# Nanobody design against an HK97 gp10 family phage protein

The target was an HK97 gp10 family phage protein from *Paenibacillus*.

Target sequence: MSFRNGFKEYAEQMKRMTELVETETPTFVAQMGNRALAKTKKRTPVDQGLLRNGWRLSNVEREGDKWKVTLFNNTEYALYIEYGHRLVIGGKTKGRVKGRFMMTTSCKEVENEMPNHWMRFMRSLWKEAGSLD

Starting nanobody, numbered sequentially: QVQLQESGGGLVQAGGSLRLSCTTSGLTFIRKIMSWFRQAPGEEREFVGAIFGFDGTTDYADSVKGRFTISRDNAKNTFYLQMNSLKTEDTAVYYCAAGTGVYYRRPEDYKYWGQGTQVTVSS

Predicted complex (target, then binder):
Amino acid sequence: MSFRNGFKEYAEQMKRMTELVETETPTFVAQMGNRALAKTKKRTPVDQGLLRNGWRLSNVEREGDKWKVTLFNNTEYALYIEYGHRLVIGGKTKGRVKGRFMMTTSCKEVENEMPNHWMRFMRSLWKEAGSLD
Amino acid sequence: QVQLQESGGGLVQAGGSLRLSCTTSGLTFIRKIMSWFRQAPGEEREFVGAIFGFDGTTDYADSVKGRFTISRDNAKNTFYLQMNSLKTEDTAVYYCAAGTGVYYRRPEDYKYWGQGTQVTVSS
Repeated sequence: MSFRNGFKEYAEQMKRMTELVETETPTFVAQMGNRALAKTKKRTPVDQGLLRNGWRLSNVEREGDKWKVTLFNNTEYALYIEYGHRLVIGGKTKGRVKGRFMMTTSCKEVENEMPNHWMRFMRSLWKEAGSLD
Repeated sequence: QVQLQESGGGLVQAGGSLRLSCTTSGLTFIRKIMSWFRQAPGEEREFVGAIFGFDGTTDYADSVKGRFTISRDNAKNTFYLQMNSLKTEDTAVYYCAAGTGVYYRRPEDYKYWGQGTQVTVSS
């Protein structure tokens, strides 16, 4: 048995791996987005049902060499709850209401988890690339 | 080829329990969203619940939350729907499905479907 037979099998696995990474990375991005959405909903105040039900994810979109998913909320006051706002009474500013950072904190947590999740994802693709089915 | 096959359907009395199985081939669960849908005669397919392959997160329709549980066995390429406290309103053909996108609550979010298994709940 020559070294070329072993090298050829490895090269074929690398080729399949490259194809899998290209086709399956959007799936990874979608699941990370849904993880961020779930965390954001959990952080949204219980008495803000309209706000809680207003969180949305975009489709996964190609942006240059990257895949992107966007977490957003179309509820008119979401920005004020997320980042805080001035307290205005009788046309005069009376203080500030502190932001809740529901989305910001959740997205940061997912970003911190991402390297470990990415490693498990890549390992699963490598195993599939080695399958002879 | 990707294949999904439901089993475990049947006739059960109200208040009873039933466990459905979806056996798959040609899929790697860790990268898929796996779900159950149901369809009563004359109705559209209705979302029952989903499990995210990557972290095992689940989501359920309000009508079944607390009564139904989705689980999986990666070694057997199978995921399950445990149905407890069954009601006559749960009577339907139950389908398993597999998808990869962001959205998972509509039938059009899924590429792969099983053939369905009938669940009938008698009073």

All structures and outcomes here were computed, and none was measured in an assay.

## CDR2 and CDR3 position 104

The first candidate carried F52I in CDR2. The starting binder had no reliable pose, so its residues had no assignable contacts. The change was expected to leave the complex about as strong, and the parent sequence was retained. I52 lay against target N34, without evident benefit.

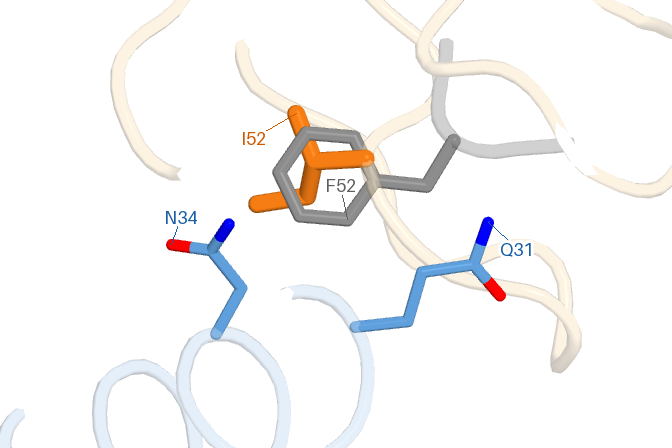
F52I near target Q31 and N34, with the old side chain gray, the new one orange and target residues blue. The close-ups each come from a single predicted structure, whose polar contacts are dashed; a bond that most other predictions lack is treated as absent in the text.

Next came F52I+Y104H, replacing aromatic residues in CDR2 and CDR3. Bearing both, the binder was predicted to bind less strongly. It was dropped, with no trustworthy pose to explain why.

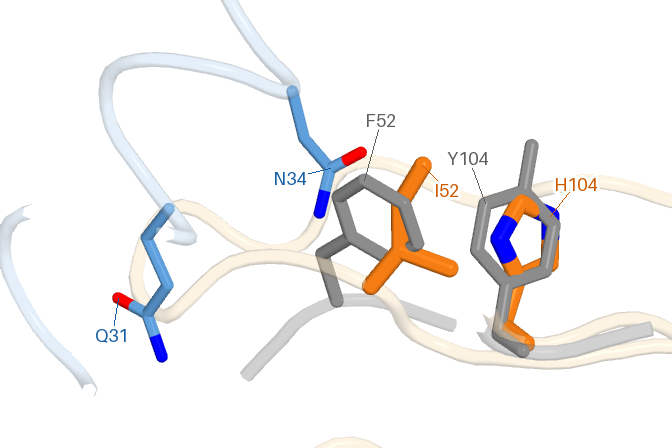
F52I+Y104H near target Q31 and N34.

Y104H alone exchanged a phenol for a smaller imidazole. It weakened predicted binding and was set aside, its placement still uncertain.

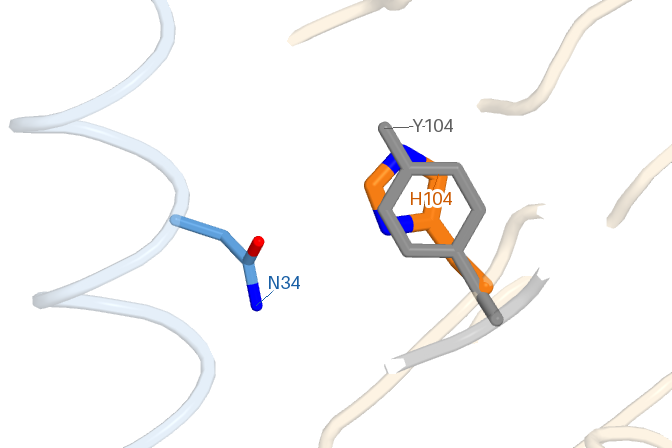
Y104H near target N34.

For G53I, which put a branched side chain on a CDR2 glycine, predicted binding was lower. No dependable pose emerged, and G53 stayed.

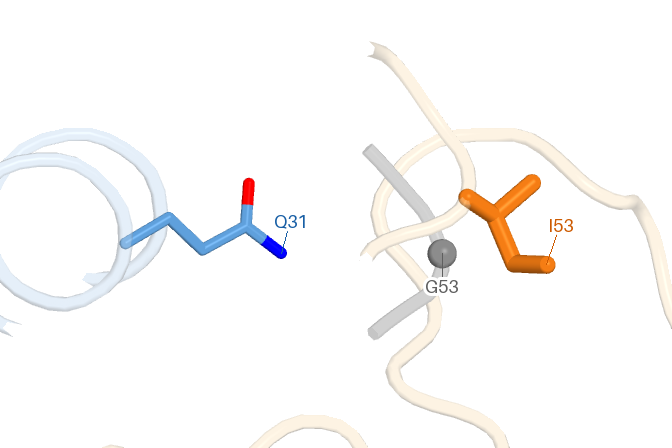
G53I near target Q31.

F54I+Y104H paired the histidine with a smaller hydrophobic residue in CDR2. This candidate was modelled to bind more tightly and became the parent sequence. I54 nestled against target F28, Q31, M32, H117 and F121, with backbone hydrogen bonds to target Q31 and R120, while H104 grazed target N34. Isoleucine plausibly suited this largely nonpolar patch between helices. Since Y104H alone had scored lower, F54I appeared important, though it was never tried alone.

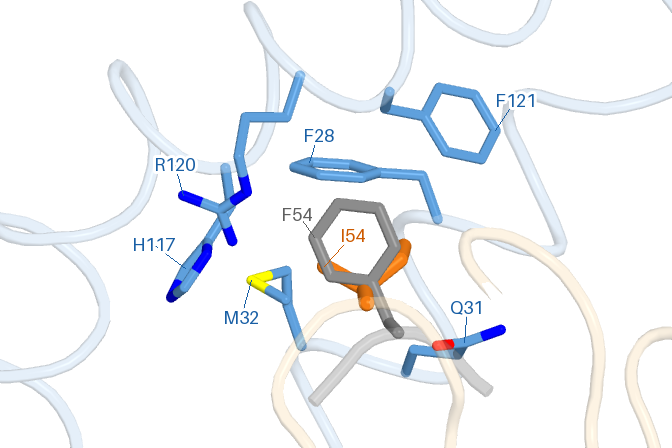
F54I among target F28, Q31, M32, H117, R120 and F121.

D55E+D59N altered two CDR2 aspartates. D55 had packed and formed a salt bridge with target R35, while D59 had no stable contact. The prediction was a large impairment, and the pair was discarded. The pose became uncertain. A longer acid might have fitted target R35 poorly, but the two changes could not be separated.

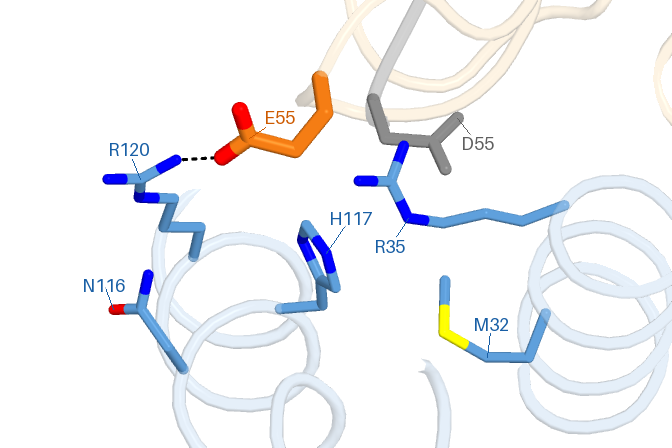
D55E near target M32, R35, N116, H117 and R120.

In F52I+Y103N, the outgoing F52 had touched target Q31 and N34, and Y103 in CDR3 had touched target N59. The pair was expected to strengthen the complex and was carried forward. I52 packed against target N34 and R35, and N103 brushed target N34. Binder I33 gained contact with target N34, I54 traded target F28 for R35, and D55 came near the like-charged target E113. Two smaller side chains may have let the loops settle differently along the helix, though neither earned separate credit.

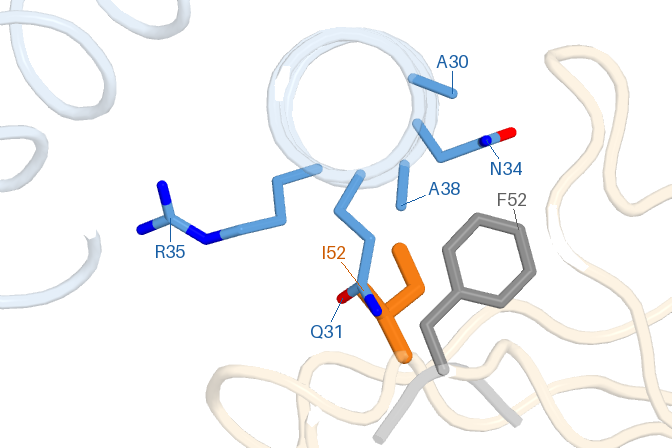
F52I near target A30, Q31, N34, R35 and A38.

## CDR1 and CDR2 along the target helices

T28A trimmed a CDR1 residue that only skimmed target S124. With this substitution, the binder was predicted to bind less strongly, so T28 stayed. A28 made the same faint touch, leaving the decline unexplained.

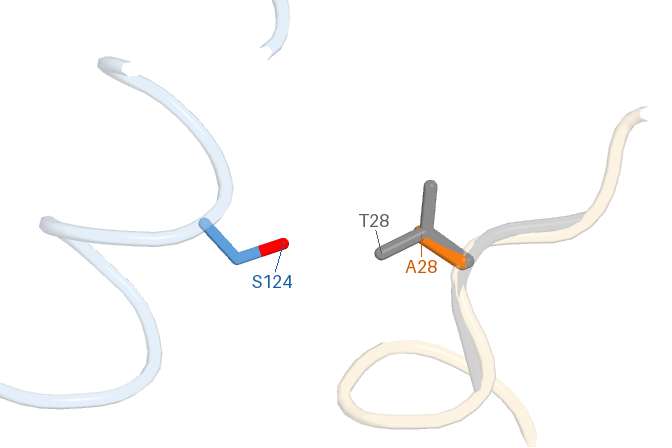
T28A beside target S124.

I54V removed one carbon from a side chain packed against target Q31, M32, R35, H117 and F121. It greatly weakened computed binding and was rejected. V54 preserved the backbone hydrogen bonds to target Q31 and R120, but its packing shrank to target Q31 and H117. Valine was probably too short to fill the site.

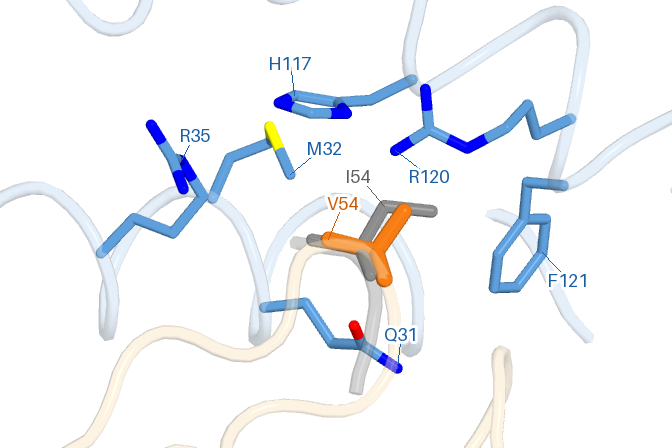
I54V among target Q31, M32, R35, H117, R120 and F121.

G53S added a small polar side chain where glycine had lightly touched target Q31. Predicted binding was far lower, and G53 was kept. The pose was no longer reliable. With isoleucine also disfavored earlier, this position seemed to need glycine's minimal size or backbone freedom.

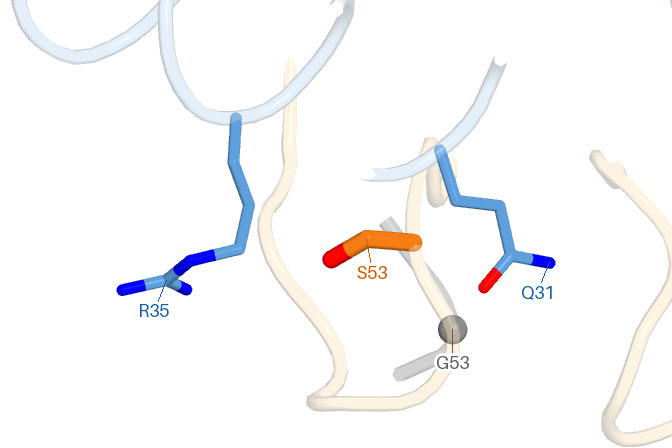
G53S near target Q31 and R35.

R31G removed a CDR1 arginine that formed salt bridges with target E24 and E128, packed against target F121 and L125, and hydrogen-bonded to target S124 and, through a backbone bond, Q31. The candidate was modelled to bind much more loosely and was dropped. No credible pose remained, presumably because glycine supplied neither the charged tip nor the long nonpolar stem.

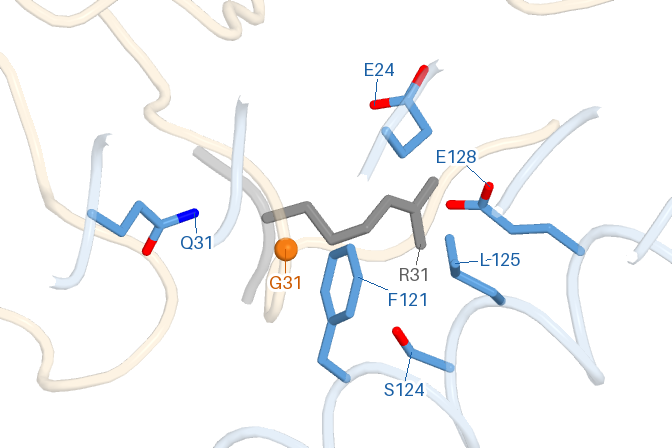
R31G near target E24, Q31, F121, S124, L125 and E128.

R31V+D55Y replaced that arginine along with the aspartate that paired with target R35 and sat near target E113. A severe impairment was predicted, and the parent sequence stood. The pose was again unresolved. Losing the arginine might have sufficed, given R31G, so the tyrosine's share was unknown.

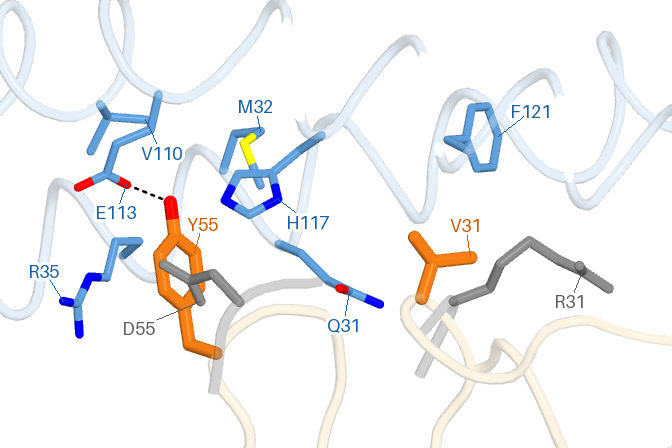
R31V+D55Y near target Q31, M32, R35, E113, H117 and F121.

T58F enlarged a CDR2 residue that had a backbone hydrogen bond to target K42. It was expected to weaken the complex greatly and was not kept. F58 found no lasting partner. D55 picked up target H117 and R120, but I54 lost target Q31 and M32, suggesting that the bulky ring had displaced the loop.

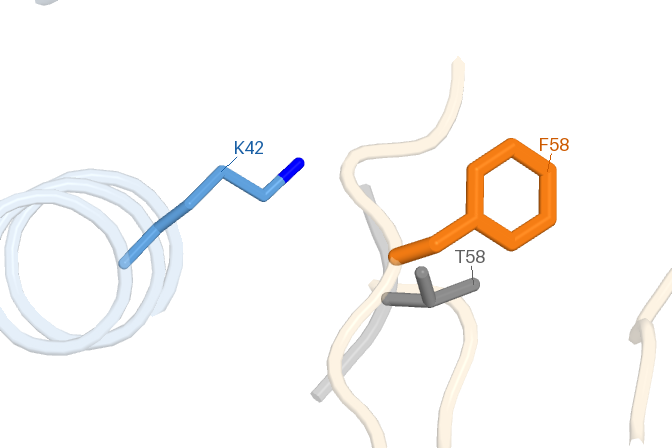
T58F beside target K42.

## CDR3 charges near the rim

D109Q neutralized a CDR3 residue with no persistent target contact. Bearing it, the binder was predicted to bind more strongly, and it became the parent sequence. Q109 also stayed clear of the target. I52 gained packing on target Q31, while binder R106 approached the like-charged target R56. The contacts gave no clear explanation, though an indirect effect on loop shape was possible.

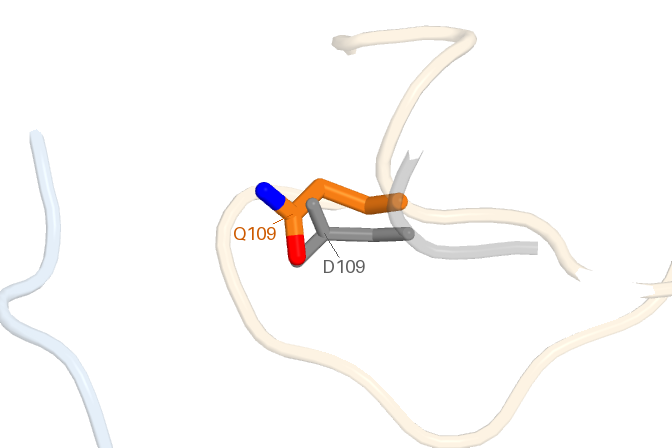
D109Q, with no target residue close enough to draw.

R105G removed a CDR3 arginine that had pressed against the positively charged target K41. It strengthened predicted binding and was adopted. G105 made no stable contact, and binder D59 now packed against target K41. The change probably relieved repulsion and opened the lysine to an acidic partner.

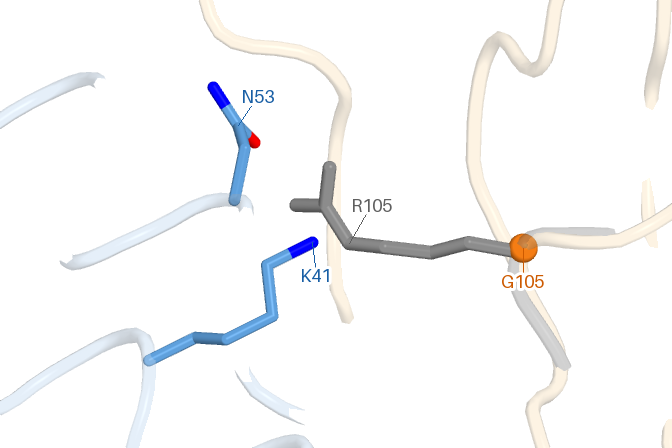
R105G near target K41 and N53.

## The faces around target N34 and R35

I33S+I54Y changed a CDR1 isoleucine resting on target N34 and the CDR2 isoleucine lodged among target Q31, M32, R35, H117 and F121. For this pair, predicted binding was far lower, and both isoleucines stayed. S33 scarcely reached target N34, and Y54 packed only against target R120. Binder T57 and R106 gained contacts, but D55 lost packing on target R35 and H104 lost a hydrogen bond to target N34. Tyrosine may have been too large and serine too small, although their effects were not separated.

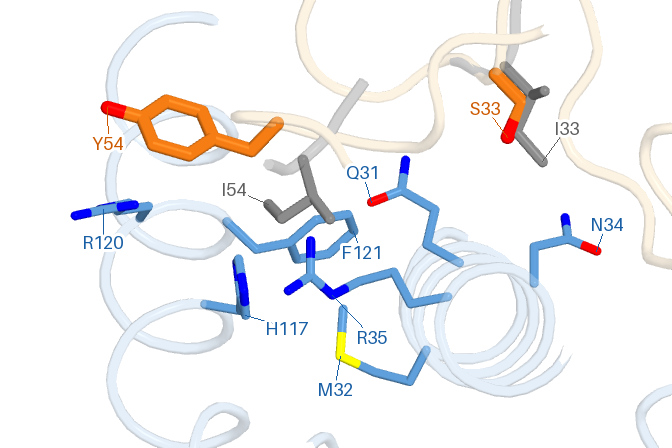
I33S+I54Y near target Q31, M32, N34, R35, H117, R120 and F121.

D55K+H104Y reversed one charge and restored the starting tyrosine. D55 had packed against target R35 and H117, forming a salt bridge with the former. H104 had hydrogen-bonded to target N34 and packed against target N34, L37 and A38. The candidate was modelled to bind more loosely and was set aside. Both new residues preserved the packing, but K55 lost the salt bridge and lay near the like-charged target R120, while Y104 lost the hydrogen bonds. Either polar loss could have contributed, as could lost packing at binder I30, I52 and I54.

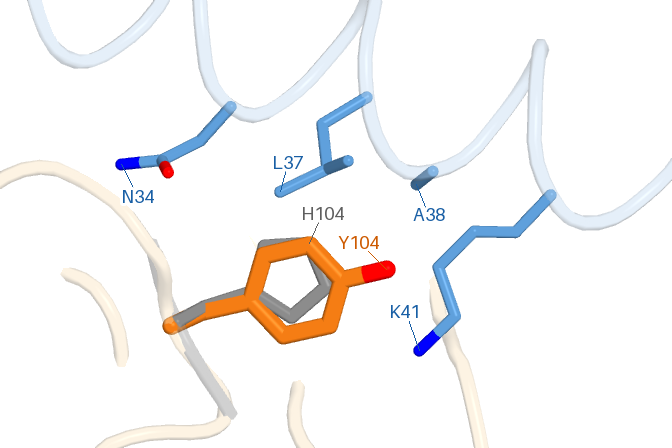
H104Y near target N34, L37, A38 and K41.

## What the predictions favored

The best design carried F52I+F54I+Y103N+Y104H+R105G+D109Q. It had a confidently modelled interface and was predicted to bind far better than the start.

Final sequence: QVQLQESGGGLVQAGGSLRLSCTTSGLTFIRKIMSWFRQAPGEEREFVGAIIGIDGTTDYADSVKGRFTISRDNAKNTFYLQMNSLKTEDTAVYYCAAGTGVNHGRPEQYKYWGQGTQVTVSS

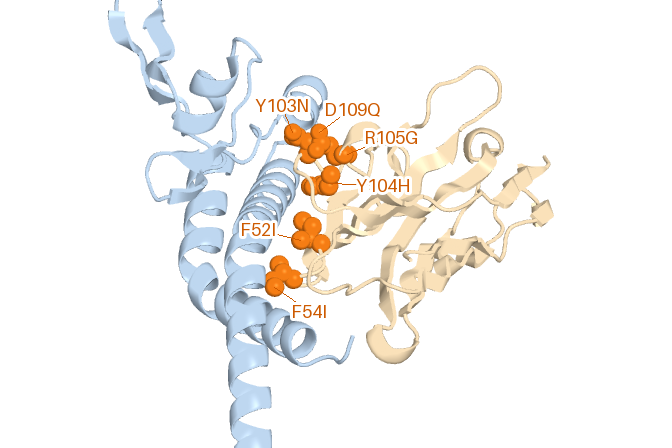
The final complex, with the target pale blue, the binder pale orange and the changed side chains as orange spheres.

The predictions favored two anchors. Binder R31 supplied a long, positive side chain that lay across target F121 and L125 and reached target S124 and E128. Binder I54 supplied a medium-sized, branched hydrophobe for the patch around target M32, H117 and F121, with glycine beside it at position 53.

Along the helix bearing target N34, the favored design combined nonpolar packing from binder I33 and I52 with hydrogen bonds from G101, N103 and H104. Binder V102 and N103 also rested on target L57. Acidic residues met the target's basic ones: binder D55 paired with target R35, D59 with target K41, and framework D62 with target R52, although none of these acids was tested alone. Neutral glutamine was preferred over aspartate at binder position 109.

The predictions argued against removing binder R31, shortening I54 or T28, adding a side chain at position 53, placing a bulky ring at position 58, or setting a positive charge against target K41. Tyrosine at 54 and replacements of D55 were also disfavored, but were seen only alongside other changes.